The target, a SUKH-4 family immunity protein from Streptomycetaceae: MFRFEQRAVARQGVPEQVAQVLMWVGLPREFAPFFWAQAQEGRPIPTLAELAAERGLPPGPDFGGYLVLGNDYGRQLCVQYGTAAVVAVDVENPAEPPRFVNSGVPEFAACLAALARMWHLRHGLNPEQAGRWTTDFQAQLLAVDPAAVHTPESWWAVLVEQLWDGLL

The starting design, a 75-residue minibinder: SRKEELRRLLESRRPLPPSDEIYKKFLEFLEDIKSKGKRVTEEDYLKAFKDFAKKYGVKGFTDWEIKRLYRLLRS

Backbone model:
Amino acid sequence: MFRFEQRAVARQGVPEQVAQVLMWVGLPREFAPFFWAQAQEGRPIPTLAELAAERGLPPGPDFGGYLVLGNDYGRQLCVQYGTAAVVAVDVENPAEPPRFVNSGVPEFAACLAALARMWHLRHGLNPEQAGRWTTDFQAQLLAVDPAAVHTPESWWAVLVEQLWDGLL
Amino acid sequence: SRKEELRRLLESRRPLPPSDEIYKKFLEFLEDIKSKGKRVTEEDYLKAFKDFAKKYGVKGFTDWEIKRLYRLLRS
Repeated sequence: MFRFEQRAVARQGVPEQVAQVLMWVGLPREFAPFFWAQAQEGRPIPTLAELAAERGLPPGPDFGGYLVLGNDYGRQLCVQYGTAAVVAVDVENPAEPPRFVNSGVPEFAACLAALARMWHLRHGLNPEQAGRWTTDFQAQLLAVDPAAVHTPESWWAVLVEQLWDGLL
Repeated sequence: SRKEELRRLLESRRPLPPSDEIYKKFLEFLEDIKSKGKRVTEEDYLKAFKDFAKKYGVKGFTDWEIKRLYRLLRS
């Protein structure tokens, strides 16, 4: 797990609970193909507006309200300041609404940790074993954050669908 | 090149290495998608990729990676 430094999370408006989870629990630095943490040693974690500017992209109207945790190789996974929810945002298609991920950073960290603990057991399973594995993983997601799988378009629900389809 | 990037992505993400025949089929699939241009939506591509992946036992691609590949083909 990669743990964030105090100065990286010492940005105005970051809830104390979010800062504590990032500093003491951390997030995976690289967890292919699911997540890569936004790590900038000695620098604050960027807002999505700052990230877009660094890439020469026009900022969306709400990008200043998102703190970037990392990415999934297509979207930026962010904390939304007003709600504290974790959402996935496509900076190259800002008209698309954010995709719900988790109710908060503690729930996101716990769900990622559950996947990381179970992921090495996934390879080589026959279909019956893969089904039991997926059922067990879904039970952990539900236990941590029922909202994460409430709608079929949520980030975790899409990943679970792929697990059931045998594509992960 | 884009073809070389694609080949590396396929080779790095599968539980089984592709045979030359499977790799040829995948290139044919991508060329078919590319030749259709704007008529292929991102959702159409996602479904087609998943059908191909099931047929040939290709695993380990999230929807997000598949959509990224679509954007590379479109550009």

The site had a largely nonpolar side, around target P33, F34, V158, L167 and L168, and a charged side, where target D72, R75, D90, E92 and R99 lay near Y73. The binder's third helix and the following loop covered the first, and its fourth helix reached across to the second. All structures and binding changes here were computed predictions, not measurements. Substitutions were always in the binder, and each mutant was made from and compared with the parent sequence, meaning the best design up to that point.

The first mutant combined L to F at position 9, in helix 1, with E to K at position 42, in helix 3. Neither original residue kept a consistent contact with the target. With these substitutions, the binder was predicted to bind far less readily, and it could no longer be placed on the target reliably. The contacts did not explain why, and the parent sequence was kept.

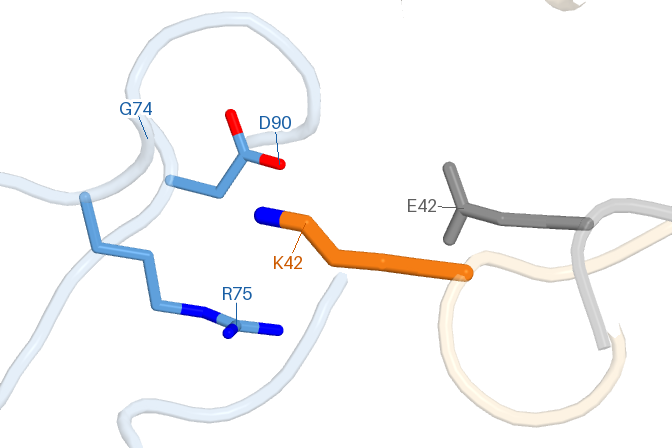
E to K at binder position 42 near target G74, R75 and D90, with the old side chain gray, the new one orange and target residues blue. In every panel, a dashed line is a polar contact in that particular model; the text counts only contacts that most of the models share.

The second mutant joined L to F at position 9 with two substitutions in helix 4, W to G at position 64 and R to F at position 68. W64 had hydrogen-bonded to target D72 and lain against R75, R99, W155 and V158, while R68 had rested on target Y73 and paired with E92. Once these were introduced, the modelled interaction strengthened greatly, and this became the parent sequence.

Binder F9 and F68 both met target Y73, and G64 made a backbone-to-backbone hydrogen bond with target G74. Binder D63 exchanged its side-chain hydrogen bond to target Q162 for salt bridges with R75 and R99. Removing the bulky indole may have let the helix settle closer while the phenyl rings enclosed the tyrosine, though no substitution could be credited alone. Since F9 was accommodated here, K42 became the likelier culprit in the first mutant.

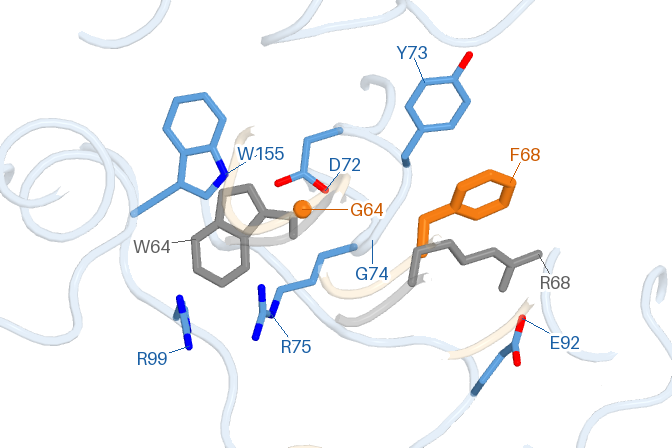
W to G at binder position 64 and R to F at position 68, with target D72, Y73, G74, R75 and E92.

Further along helix 4 came K to H at position 67 and R to V at position 71. K67 had formed salt bridges with target D90 and E96, and R71 with target D90 and E92, besides hydrogen-bonding to the G74 backbone. Predicted affinity afterwards was sharply reduced. H67 still hydrogen-bonded to target R75 and D90, but V71 only grazed the acids, and the backbone bonds from binder F61 and G64 disappeared. Losing both long, positive side chains beside an acidic patch probably loosened the wider interface.

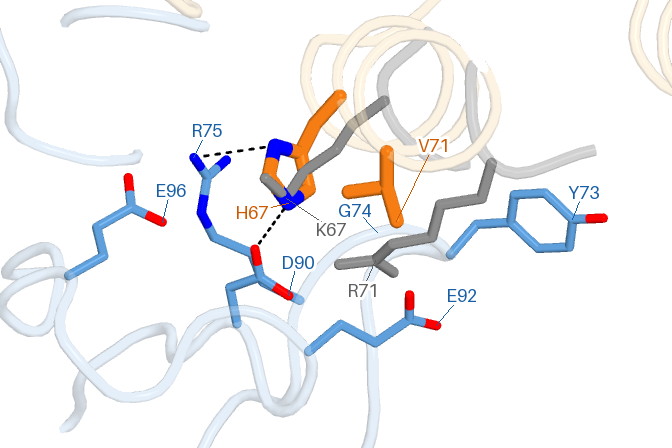
K to H at binder position 67 and R to V at position 71, with target G74, R75, D90, E92 and E96.

Another mutant carried R to S at position 13, G to A at position 60 and G to N at position 64. R13, in helix 1, had just brushed target P33, whereas the glycines had bonded through their backbones to target L167 and G74, respectively. This variant's computed affinity decreased steeply, with no dependable binding mode. Such close backbone approaches plausibly left little room for side chains, although the effects could not be separated.

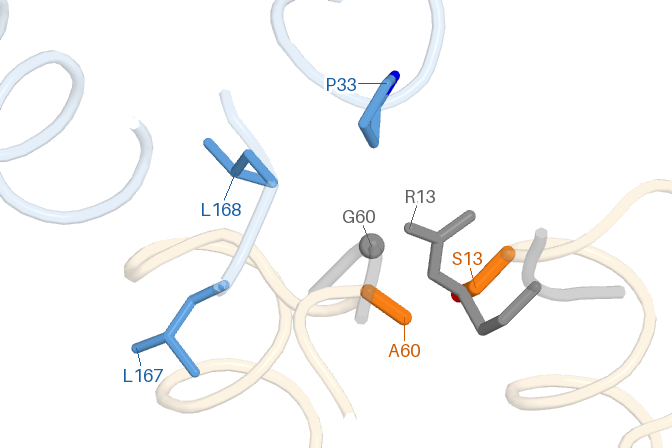
G to A at binder position 60 and R to S at position 13, overlaid on the parent's pose beside target P33, L167 and L168.

D to P at position 63 altered the start of helix 4, where the aspartate had paired with target R75 and R99, touched V158 and made a backbone hydrogen bond to Q162. With proline, the predicted association seemed to hold, and the parent sequence stayed. The ring lay against target V158, L159 and Q162 without those polar bonds. Proline is often comfortable in a helix's first turn, and nonpolar contact may have made up the difference.

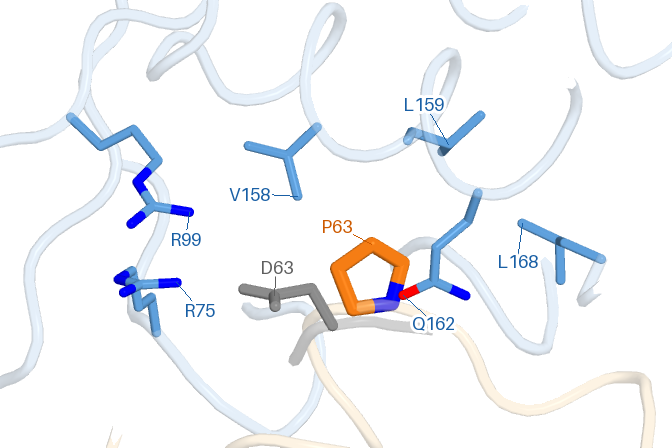
D to P at binder position 63, with target R75, R99, V158, L159 and Q162.

Next were A to K at position 53, in helix 3, and E to M at position 65 and I to V at position 66, in helix 4. A53 and I66 had made glancing contact with target L167 and Q162, respectively, and E65 had leaned on target Y73. So altered, the binder was expected to bind much less readily. It sat differently, with M65 against target P33, F34, Q162 and L168, and neither K53 nor V66 consistently engaged. The methionine may have favored the nonpolar patch at the expense of the earlier arrangement.

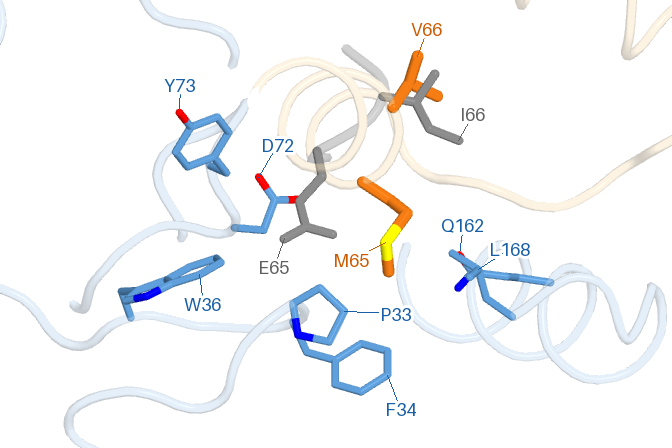
E to M at binder position 65 and I to V at position 66, with target P33, F34, Y73, Q162 and L168.

G to E at position 60 was then paired with F to V at position 68. The loop glycine had bonded to the backbone of target L167, and the phenylalanine had covered target Y73. With both in place, the computed interaction weakened severely, leaving the binder's position uncertain. Glutamate may have crowded the loop, and valine, short and less suited to a helix, may have failed to reach the tyrosine.

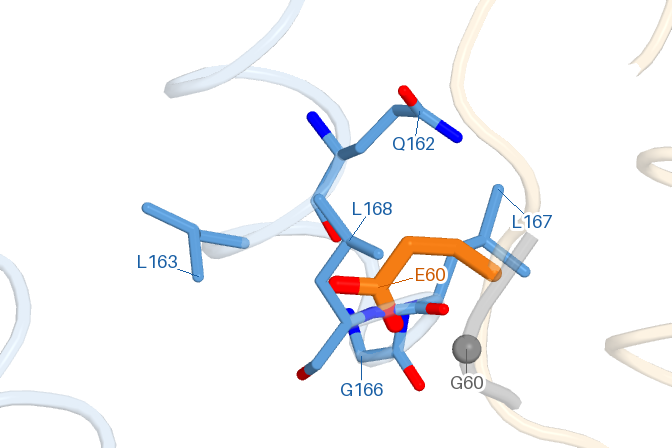
G to E at binder position 60, overlaid on the parent's pose near target Q162, G166, L167 and L168.

The following mutant had D to M at position 63 and Y to F at position 70. D63 had paired with the target arginines, while Y70, also in helix 4, had no regular partner. Predicted affinity was essentially unchanged, and neither substitution was retained. M63 preserved the contact with target V158 and the backbone bond to Q162, although binder F9 slipped off target Y73. The salt bridges at position 63 again looked dispensable.

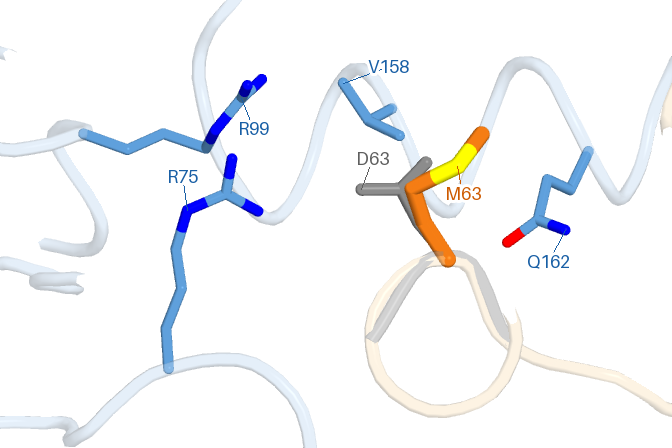
D to M at binder position 63, with target R75, R99, V158 and Q162.

D to V at position 63 put a small, branched side chain in place of that same carboxylate beside target R75 and R99. The variant's modelled affinity was maintained, leaving the parent sequence in place. Valine also touched target V158 and kept the backbone bond to Q162. Contact with V158, common to every residue tried here, perhaps counted for more than charge.

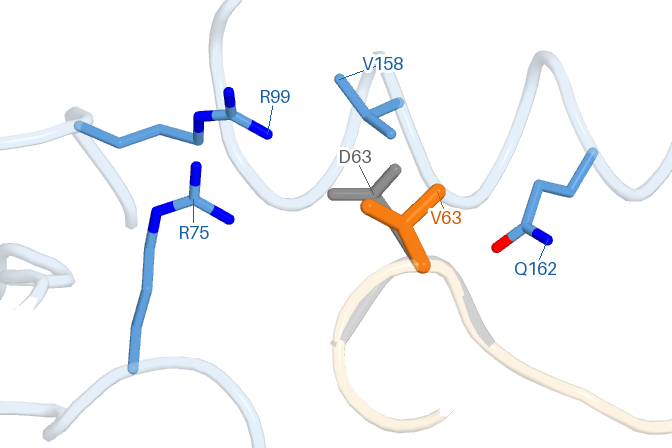
D to V at binder position 63, with target R75, R99, V158 and Q162.

P to F at position 17 changed a loop residue after helix 1 that had no lasting contact with the target. With phenylalanine, the predicted association improved, and the mutant became the parent sequence. F17 did not engage the target either, so the contacts offered no explanation. An effect on the binder's own fold was one possibility.

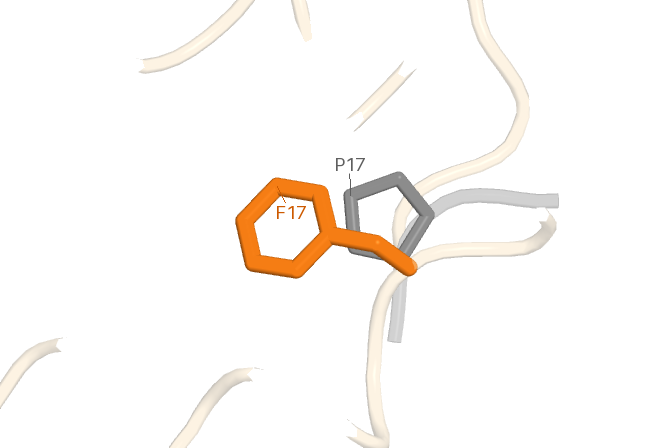
P to F at binder position 17, with no target residue near enough to be drawn.

A to P at position 53 and K to P at position 54 came together with R to Q at position 71. A53 had skimmed target L167, K54 had lain across target D165 and L167, and R71 had engaged target G74, D90 and E92. The resulting binder was predicted to bind far less readily, and no convincing complex emerged. Consecutive prolines probably disrupted helix 3, and neutral glutamine could not have replaced the arginine's salt bridges.

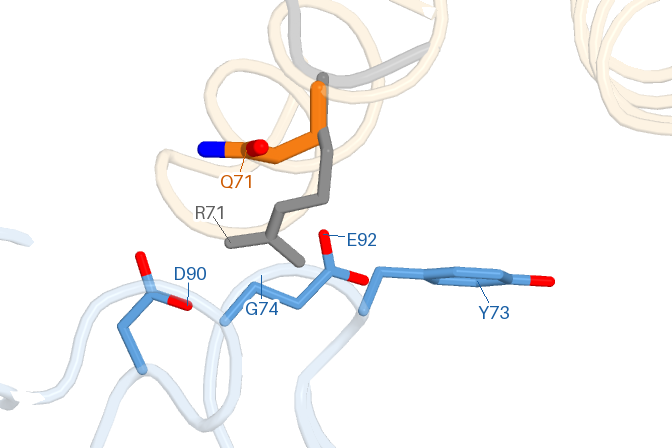
R to Q at binder position 71, overlaid on the parent's pose with target Y73, G74, D90 and E92.

T to V at position 62 exchanged a hydroxyl for a methyl in the loop before helix 4. The threonine had nestled against target P33 and F34 and hydrogen-bonded to the P33 backbone. Once valine was introduced, the computed interaction persisted much as it was, and threonine was kept. V62 touched target P33, F34 and L168 without the hydrogen bond, suggesting that shape mattered more than polarity.

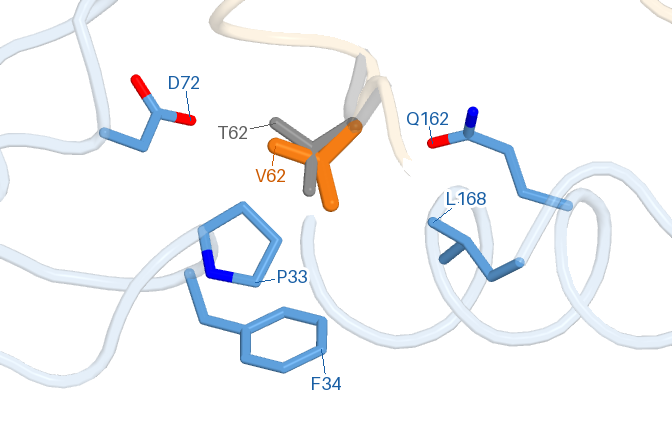
T to V at binder position 62, with target P33, F34 and L168.

In the same loop came K to R at position 59 and F to Y at position 61. K59 had rested on target L167, and F61 had bonded to target Q162 through its backbone. Expected affinity afterwards was about the same, and the pair was not carried forward. R59 hydrogen-bonded to the backbone of target G166 and L168 but approached the positive R122, effects that may have cancelled. Y61 retained both an aromatic ring and the backbone bond.

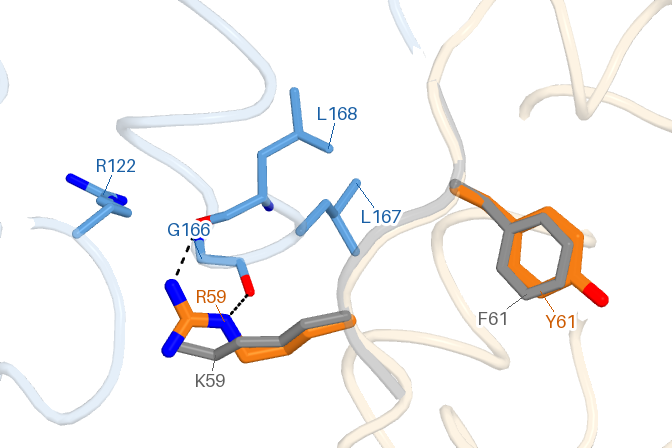
K to R at binder position 59 and F to Y at position 61, with target R122, G166, L167 and L168.

D to E at position 63 lengthened the acid facing target R75 and R99, while E to K at position 65 reversed the charge lying on target Y73. This variant's predicted affinity stayed roughly level, so the parent sequence stood. E63 reproduced the aspartate's contacts, K65 lay against target W36 and Y73, and binder R13 gained a hydrogen bond to that tyrosine. Position 65 apparently accepted either charge while the side chain remained on target Y73, which the earlier methionine had not.

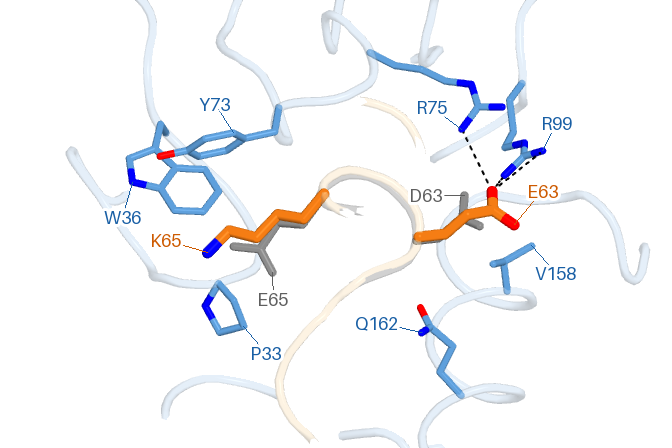
D to E at binder position 63 and E to K at position 65, with target W36, Y73, R75 and R99.

S to E at position 12, in helix 1, was combined with R to K at position 71. The serine had no persistent contact, and the arginine had bonded to target G74, D90 and E92. With this pair, the modelled association improved, giving a new parent sequence. E12 lightly brushed target Y73. K71 kept the hydrogen bond to target G74 and the salt bridge with D90, and still touched E92 without pairing with it. Unlike valine or glutamine, lysine preserved the positive charge, but the contacts did not reveal which substitution brought the gain.

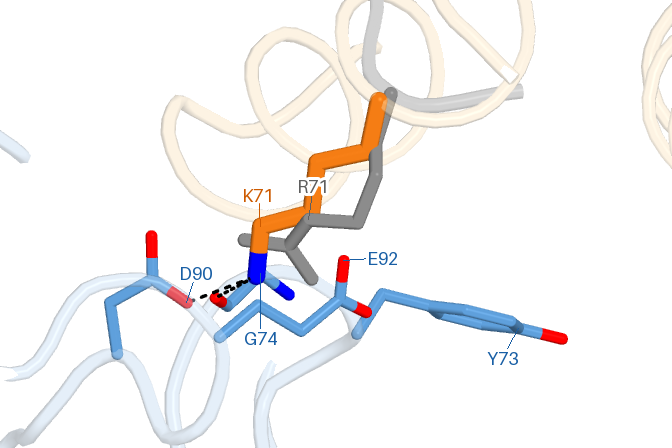
R to K at binder position 71, with target Y73, G74, D90 and E92.

K to N at position 54 shortened a helix 3 side chain that lay along target D165 and L167 and, in this parent, formed a salt bridge with D165. Carrying asparagine, the binder was predicted to bind less readily. N54 scarcely reached either residue, so lysine's length and charge both probably helped here.

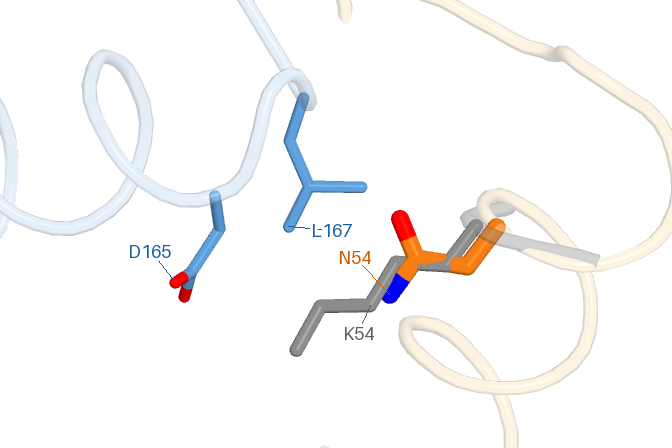
K to N at binder position 54, with target D165 and L167.

K to R at position 50, in helix 3, was tried with F to E at position 61. K50 had lain against target L167, and F61 had supplied the backbone bond to target Q162. Once these were introduced, the computed interaction weakened drastically, with no trustworthy placement of the binder. Since tyrosine had been tolerated at position 61, an aromatic ring may have been needed to support the loop, although R50 could not be cleared of a part.

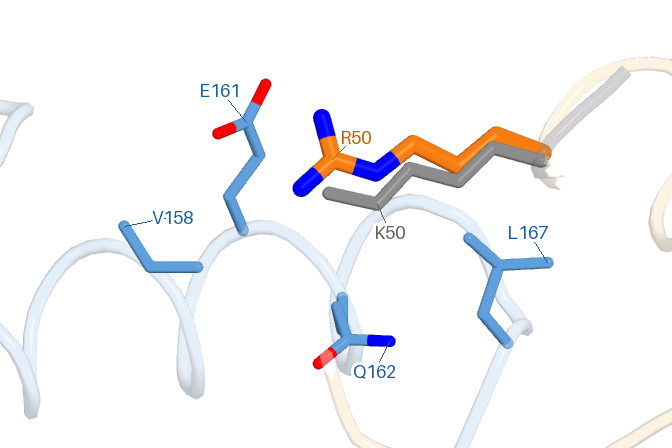
K to R at binder position 50, overlaid on the parent's pose with target V158, E161, Q162 and L167.

The best design was therefore the parent sequence that had acquired E12 and K71: SRKEELRRFLEERRPLFPSDEIYKKFLEFLEDIKSKGKRVTEEDYLKAFKDFAKKYGVKGFTDGEIKFLYKLLRS

It differed from the start by F9, E12, F17, G64, F68 and K71, and was predicted to bind far better, through a confidently modelled interface.

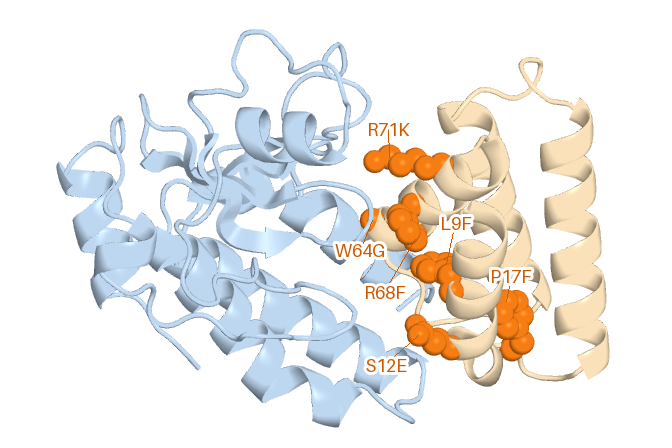
The whole final complex, with the target pale blue, the binder pale orange and side chains that differ from the start as orange spheres.

Taken together, the predictions favored a binder that brought its backbone close to this target, with glycines at positions 60 and 64 bonding to target L167 and G74, and an aromatic residue at 61 whose backbone met target Q162. They favored phenylalanines at binder positions 9 and 68 around target Y73, and a small branched residue at 62 against target P33 and F34. Long, positive side chains suited the target's acids, with binder position 54 facing D165, and positions 67 and 71 facing the patch of D90, E92 and E96. Binder position 63 was permissive, and 65 took either charge. The changes they disfavored, mostly judged from combined substitutions, were side chains on those glycines, short neutral replacements for the basic residues, prolines within helix 3, lysine at 42, methionine at 65, and loss of the ring at 61 or 68.